The target is a Rho-binding antiterminator from Cytophagales, or possibly one domain of it. Its site is an exposed β-strand edge flanked by loops, and the design is a 68-residue minibinder. All structures and binding effects here are computed; none has been measured.

Target: MSTDYTPIDCHFYDLLEAAATLRRRVDLQYFNDLRQLCLASGVIDTLLVRDKVEYMRLKSGEEIRLDHIIRLDDTPAPAYADFPDFSLGC

Starting binder: SRYEEVLEKLKNGIATMGNFTVRKLAKNFYKVLWVPDPKDGPYIEIFIDAPPKEMAEKFKIIVKRLSQ

This is the structural model for those sequences.
């Protein structure tokens, strides 16, 4: 099977790393490994690399490929700049 | 099964199973909310665009994955 991971934009990576280091709560929009659209709120536990693929692990235990992250807080990942803002208002 | 009970309760728009809440947003469109620790407020919302039978199957997979 293809391991077609594409490294993300360096600036966007830096935003993820800063949020993880500061241990602040983040709001994320992403696709999980089941290809389902997700929204998460929580604190980043760490950034890690496994088999040449970069992941984020949330304190909840969820692991997210960095190239599947659509948005961090109000900042869209550059690869998803034209993706619709999928946030549910109350 | 408890997943069949979830489908039955979803006729009323919402069903709860442990740390999971499933809400029907529209025909064939559901949201699964997972709150592992209600005190801290961290959560994951997962959107499922599927008919009810397929939604139940996807929900089962989500529960197994997130519950370890």
């Amino acid at each position: 099977m293809s391991t077609d991971y594409t490294p993300i934009d360096c600036h966007f990576y830096d935003l993820l790393e800063a949020a993880a280091t500061l241990r602040r709560r983040v709001d994320l929009q992403y696709f999980n490994d089941l290809r389902q659209l997700c929204l998460a709120s929580g604190v980043i536990d760490t950034l890690l690399v496994r088999d040449k693929v970069e992941y984020m692990r949330l304190k909840s235990g969820e692991e997210i490929r960095l190239d599947h992250i659509i948005r961090l807080d109000d900042t869209p990942a550059p690869a998803y700049a034209d993706f619709p803002d999928f946030s549910l208002g109350c | 099964s408890r997943y069949e009970e979830v489908l039955e309760k979803l006729k009323n728009g919402i069903a709860t199973m442990g740390n999971f809440t499933v809400r029907k947003l529209a025909k064939n469109f559901y949201k699964v909310l997972w709150v592992p620790d209600p005190k801290d407020g961290p959560y994951i919302e997962i959107f499922i665009d599927a008919p009810p039978k397929e939604m139940a199957e996807k929900f089962k997979i989500i529960v197994k994955r997130l519950s370890q």

The binder's fourth strand pairs with that edge: Tyr43, Glu45 and Phe47 make backbone hydrogen bonds to target Ser41, Leu39 and Leu37, respectively. Its second helix lies alongside. Residues are the binder's unless marked as the target's, and each mutant is compared with the parent sequence, the best design so far.

## Mutant 1

In p.Tyr43Glu + p.Phe47Tyr, the outgoing rings rest on target Ser41 and on target Leu37 and Leu39, respectively. Predicted affinity is essentially unchanged, and the parent sequence stays. Both backbone bonds survive; Glu43 loses its packing while Tyr47 also reaches target Phe86, so the effects may cancel.

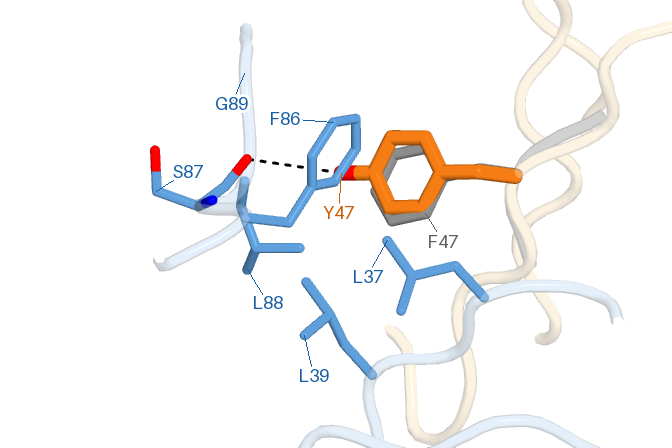
Around p.Phe47Tyr, the old side chain is gray, the new one orange, and target residues including Leu37, Leu39 and Phe86 are blue. Here and below, any dashes link polar atoms that lie close in one sampled model; the text goes by what most predictions agree on, which may be fewer bonds.

## Mutant 2

Next, p.Ile48Trp + p.Arg65Lys alters residues that only graze the target, Ile48 at target Gln36 and Arg65 at target Asp33, Leu34 and Glu62. Predicted affinity falls sharply. No reliable complex emerges, and such light contacts do not explain why.

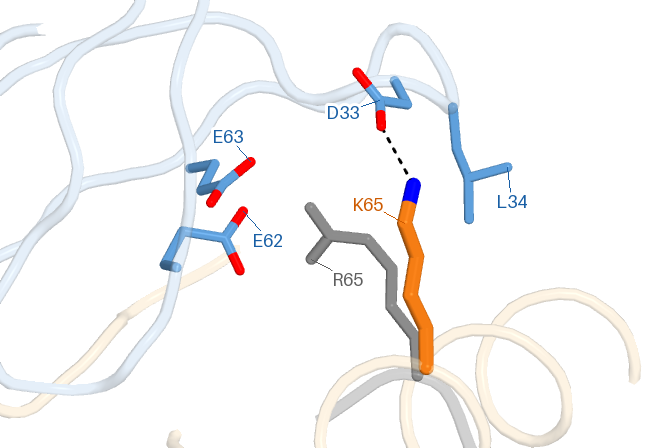
The p.Arg65Lys site is shown with target Asp33, Leu34 and Glu62.

## Mutant 3

In p.Val6Leu + p.Tyr43Val + p.Ala56Leu, only Tyr43 has a steady partner, target Ser41. The modelled interaction gets much weaker, with no dependable placement. The larger helix residues might disturb the fold, but no mutation is isolated.

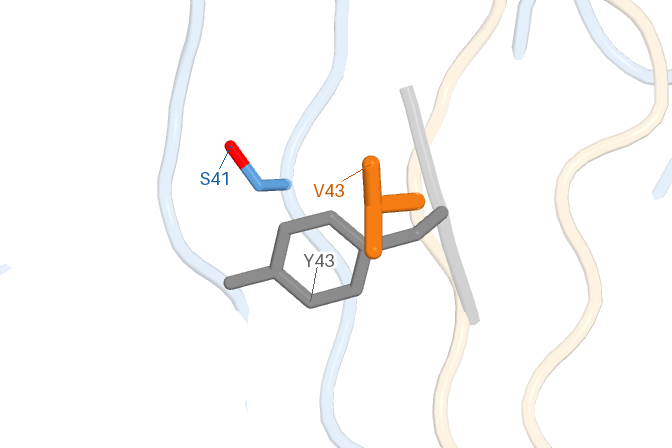
Here p.Tyr43Val appears beside target Ser41.

## Mutant 4

With p.Glu45Arg + p.Phe47Pro + p.Arg65Phe, the residues paired to target Leu39 and Leu37 change, along with the lightly engaged Arg65. This mutant is far inferior by the score and has no convincing binding mode. Proline lacks an amide hydrogen and plausibly breaks the strand pairing, though the other mutations may contribute.

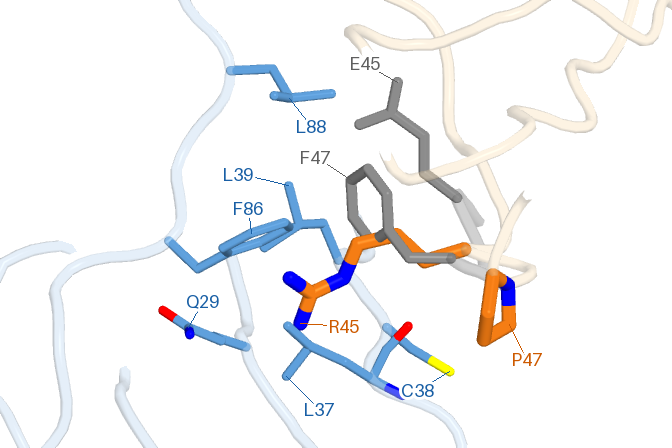
Overlaid on the parent's pose, p.Phe47Pro + p.Glu45Arg is shown with target Leu37, Cys38 and Leu39.

## Mutant 5

The same partners of target Leu39 and Leu37 change in p.Glu45Val + p.Phe47Asn. Predicted affinity falls steeply, and the binder's position becomes uncertain. Losing the ring that covers those leucines is one possible cause, and losing the glutamate another.

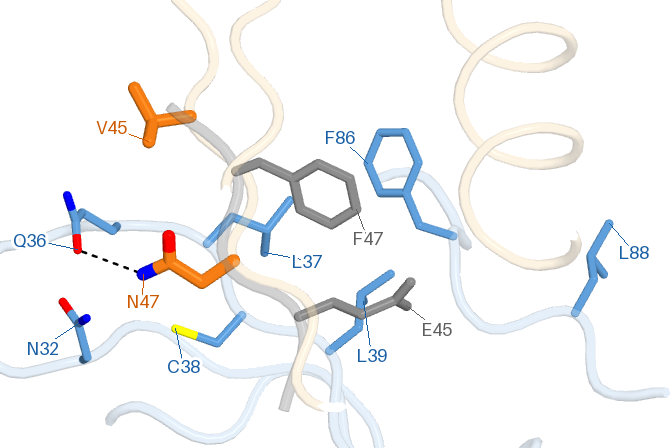
Target Leu37, Cys38 and Leu39 accompany p.Phe47Asn + p.Glu45Val.

## Mutant 6

On the second helix, p.Ile61Val + p.Ile62Leu replaces one residue brushing target Leu34 and another packed against target Gln36. The modelled interaction holds about level, so neither mutation is kept. Val61 settles against target Leu34 and Leu62 touches only lightly, while Ile44, Ile48 and Arg65 gain packing. This face seems to tolerate conservative swaps.

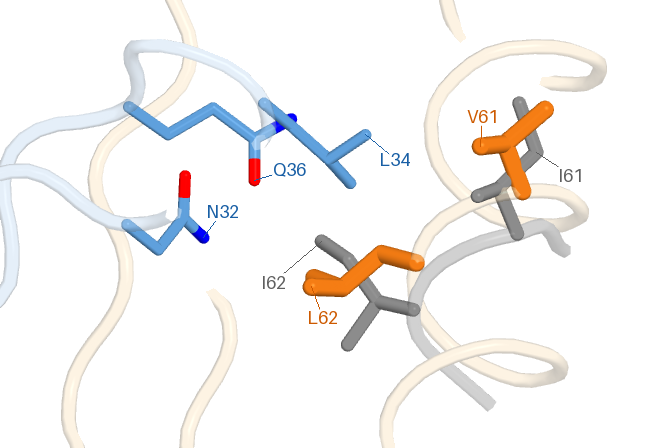
Target Asn32, Leu34 and Gln36 are drawn with p.Ile62Leu + p.Ile61Val.

## Mutant 7

In p.Glu45Leu + p.Ile62Val + p.Arg65Phe, the old residues respectively pair with target Leu39, rest on target Gln36 and skim the target's Asp33 loop. The result is far inferior by the score. Without a trustworthy complex, the cause cannot be assigned.

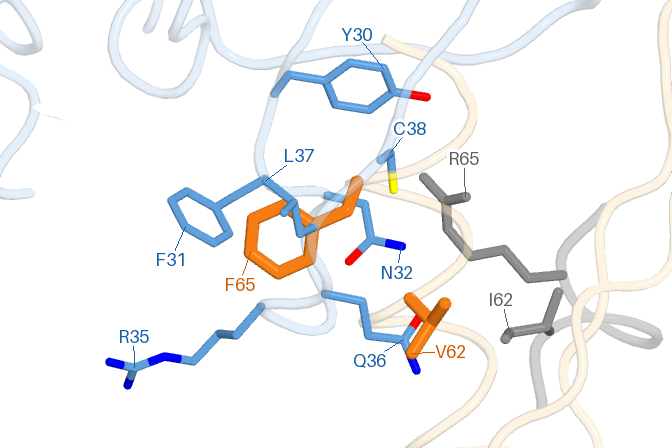
Superposed on the parent's pose, p.Arg65Phe + p.Ile62Val appears with target Tyr30, Asn32 and Gln36.

## Mutant 8

For p.Lys31Arg + p.Glu45Arg, Lys31 has no stable target contact and Glu45 bonds to target Leu39 through its backbone. The modelled interaction gets far weaker, and docking is unreliable. Because the first swap is conservative, suspicion falls on the charge reversal at 45.

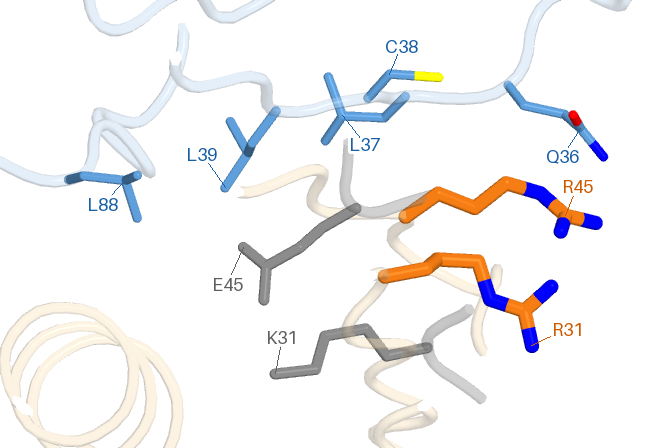
The view shows p.Glu45Arg + p.Lys31Arg with target Gln36 through Leu39.

## Mutant 9

In p.Tyr43Val + p.Leu66Met, Tyr43 lies against target Ser41 and Leu66 just reaches target Glu62. Predicted affinity rises, and this becomes the parent sequence. Val43 keeps the backbone bond and Met66 grazes target Asn32. Pro36 replaces Trp34 against target Ser60, and Asp40 forms a salt bridge with target Lys59. The gain may come from this loop adjustment, though neither mutation can be credited alone.

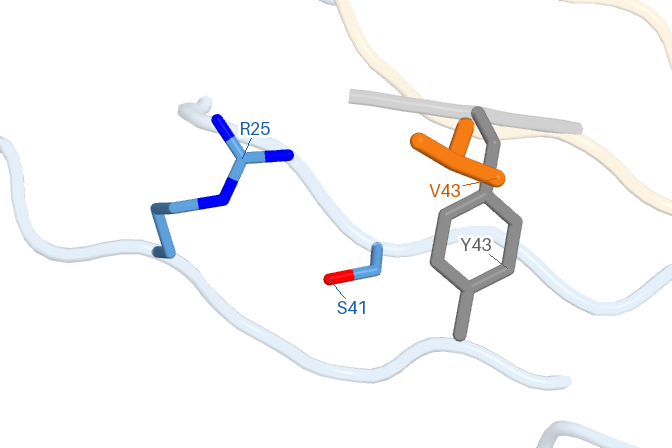
Target Arg25 and Ser41 are shown around p.Tyr43Val.

## Mutant 10

Now p.Phe47Tyr + p.Lys58Asn changes the ring on target Leu39 and a lysine brushing target Gln36. Predicted affinity falls. The new residues keep the same contacts, but Asp40 loses its bridge to target Lys59, which may account for the drop.

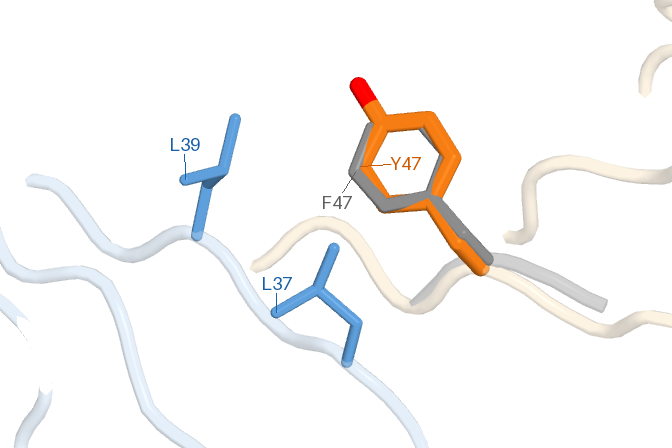
Here p.Phe47Tyr appears with target Leu37 and Leu39.

## Mutant 11

In p.Val43Tyr + p.Lys58Asn, Val43 offers target Ser41 only a backbone bond, and Lys58 again skims target Gln36. The modelled interaction gets weaker. Tyr43 and Trp34 regain their packing, but Pro36 leaves target Ser60, Ile61 leaves target Leu34, and the Asp40 bridge opens. Those losses apparently outweigh the gains.

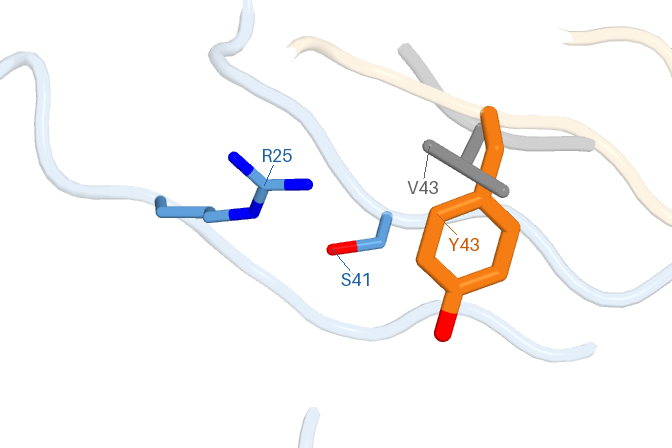
The p.Val43Tyr site is drawn with target Arg25 and Ser41.

## Mutant 12

With p.Pro42Asp + p.Phe47Tyr, a loop proline resting on target Leu58 and Ser60 goes, as does the phenylalanine on target Leu39. By the score, this is far inferior. Asp42 forms a salt bridge with target Arg25 and Tyr47 covers target Leu37 and Leu39, yet the binder shifts, perhaps spoiling the wider fit.

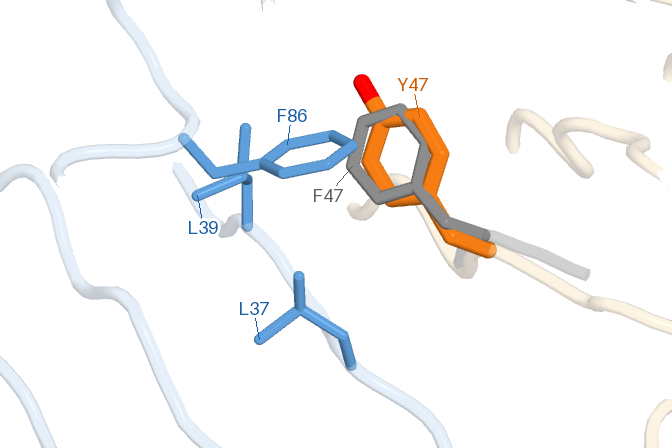
Target Leu37, Leu39 and Phe86 are shown with p.Phe47Tyr.

## Mutant 13

In p.Arg23Met + p.Glu45Tyr, Arg23 has no persistent target partner, while Glu45 pairs with target Leu39. Predicted affinity falls heavily, leaving no credible complex. This again suggests a role for the glutamate side chain that its backbone contact does not explain.

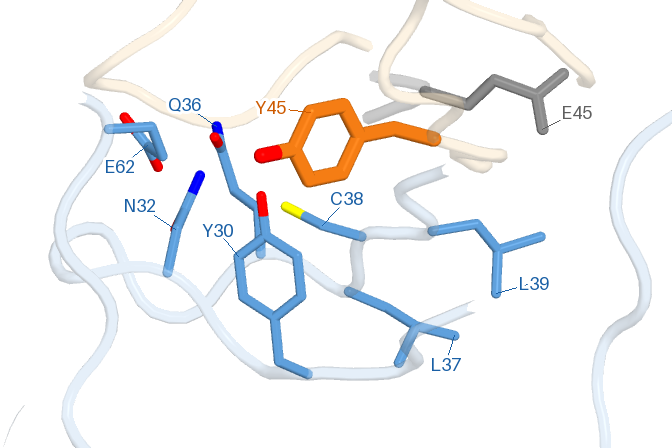
Laid onto the parent's pose, p.Glu45Tyr appears with target Cys38, Leu39 and Glu62.

## Mutant 14

The pair p.Glu45Asp + p.Ile62Gln shortens the acid opposite target Leu39 and makes the residue on target Gln36 polar. The modelled interaction gets much weaker, with no settled placement. Negative charge alone may not suffice at 45, since aspartate suits strands poorly, but Gln62 could also be responsible.

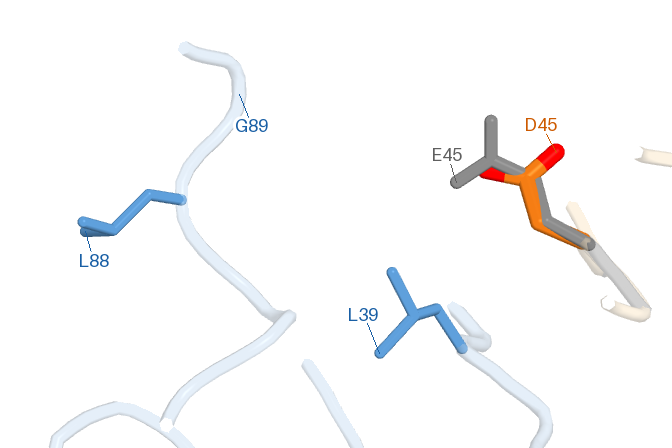
Target Leu39, Leu88 and Gly89 accompany p.Glu45Asp.

## Mutant 15

In p.Pro42Asp + p.Val43Tyr, the old residues contact target Leu58 and Ser60, and target Ser41, respectively. The mutant is superior by the score and becomes the parent sequence. Asp42 bridges to target Arg25 and lies against target Gly42, Tyr43 covers target Ser41, and Trp34 returns to target Ser60, although Ile61 and Ile62 lose packing. Given mutant 12, any benefit of the new charge pair probably depends on the accompanying strand residues.

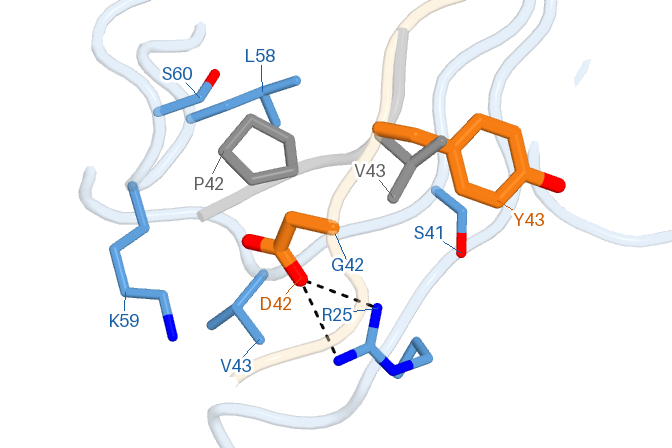
The view shows p.Pro42Asp + p.Val43Tyr with target Arg25, Ser41, Gly42 and Ser60.

## Mutant 16

For p.Ala56Leu + p.Lys58Asn + p.Met66Leu, Ala56 and Lys58 lack steady target contacts in this parent, and Met66 grazes target Glu62. Predicted affinity rises, and all three are carried forward. Asn58 hydrogen-bonds to target Gln36 and Ile61 regains target Leu34, while Leu56 stays off the interface and Leu66 touches lightly. The amide pairing may help, but only in a suitable setting, since it does not form in mutants 10 and 11.

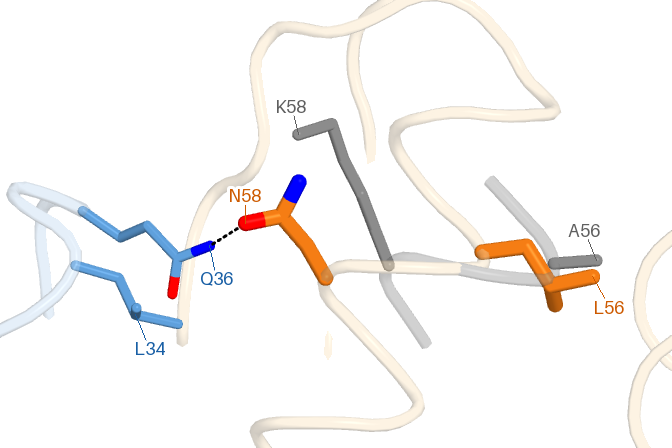
Target Leu34 and Gln36 are drawn with p.Lys58Asn + p.Ala56Leu.

## Mutant 17

In p.Asp42Glu + p.Ile62Trp + p.Leu66Trp, Asp42 engages target Arg25 and Gly42, Ile62 brushes target Leu34 and Gln36, and Leu66 skims target Glu62. The modelled interaction gets weaker. Both tryptophans add packing, with hydrogen bonds to target Gln36 and Glu62, respectively, but Glu42 loses the salt bridge. A well-placed charge may matter more than added surface.

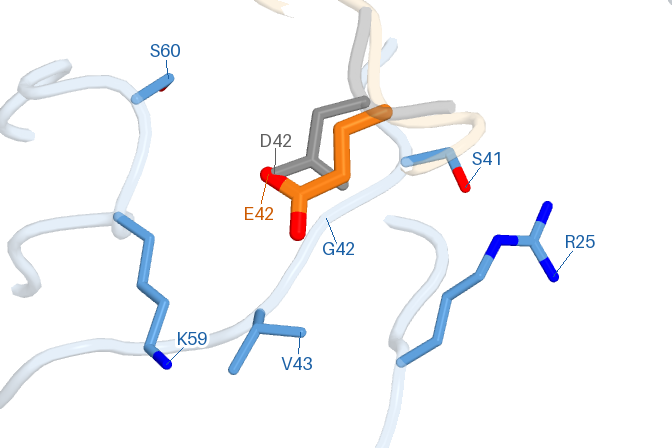
The p.Asp42Glu site is shown with target Arg25, Gly42 and Lys59.

## What the target asks of a binder

The best design is mutant 16: SRYEEVLEKLKNGIATMGNFTVRKLAKNFYKVLWVPDPKDGDYIEIFIDAPPKEMLENFKIIVKRLSQ

It differs from the start by p.Pro42Asp + p.Ala56Leu + p.Lys58Asn, positions 43 and 66 having reverted. Its predicted affinity is far higher, and its interface is modelled with confidence.

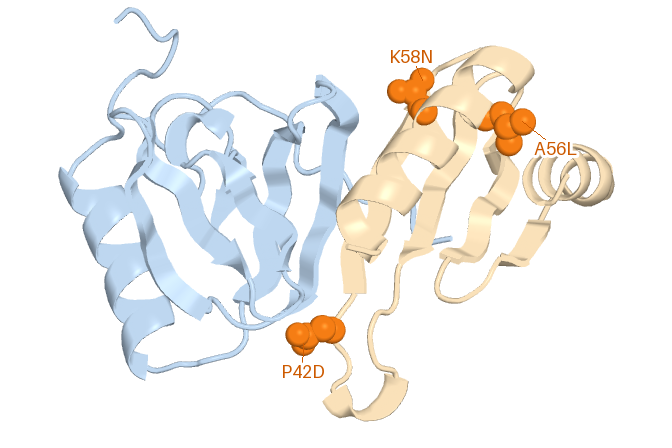
The final complex has the target in pale blue and the binder in pale orange, with side chains that differ from the start as orange spheres.

The predictions favor an intact strand pairing through positions 43, 45 and 47, backed by largely hydrophobic packing: Ile44 on target Glu62, Ile46 on target Gln36 and Cys38, and Phe47 over target Leu37 and Leu39. Position 43 accepts several residues, with tyrosine in the best design and Trp34 nearby on target Ser60. Around this core, they favor aspartates at 40 and 42 facing target Lys59 and Arg25. On the helix, they favor a small amide at 58 for target Gln36, an aliphatic residue at 61 for target Leu34, and arginine at 65 for a salt bridge with target Asp33.

They disfavor replacing Glu45: every mutant that does so fares far worse, although each also carries other mutations. With the same caveat, they argue against proline or asparagine at 47, a longer acid at 42, and tryptophan at 48, 62 or 66. Even tyrosine at 47 never appears in an improved design.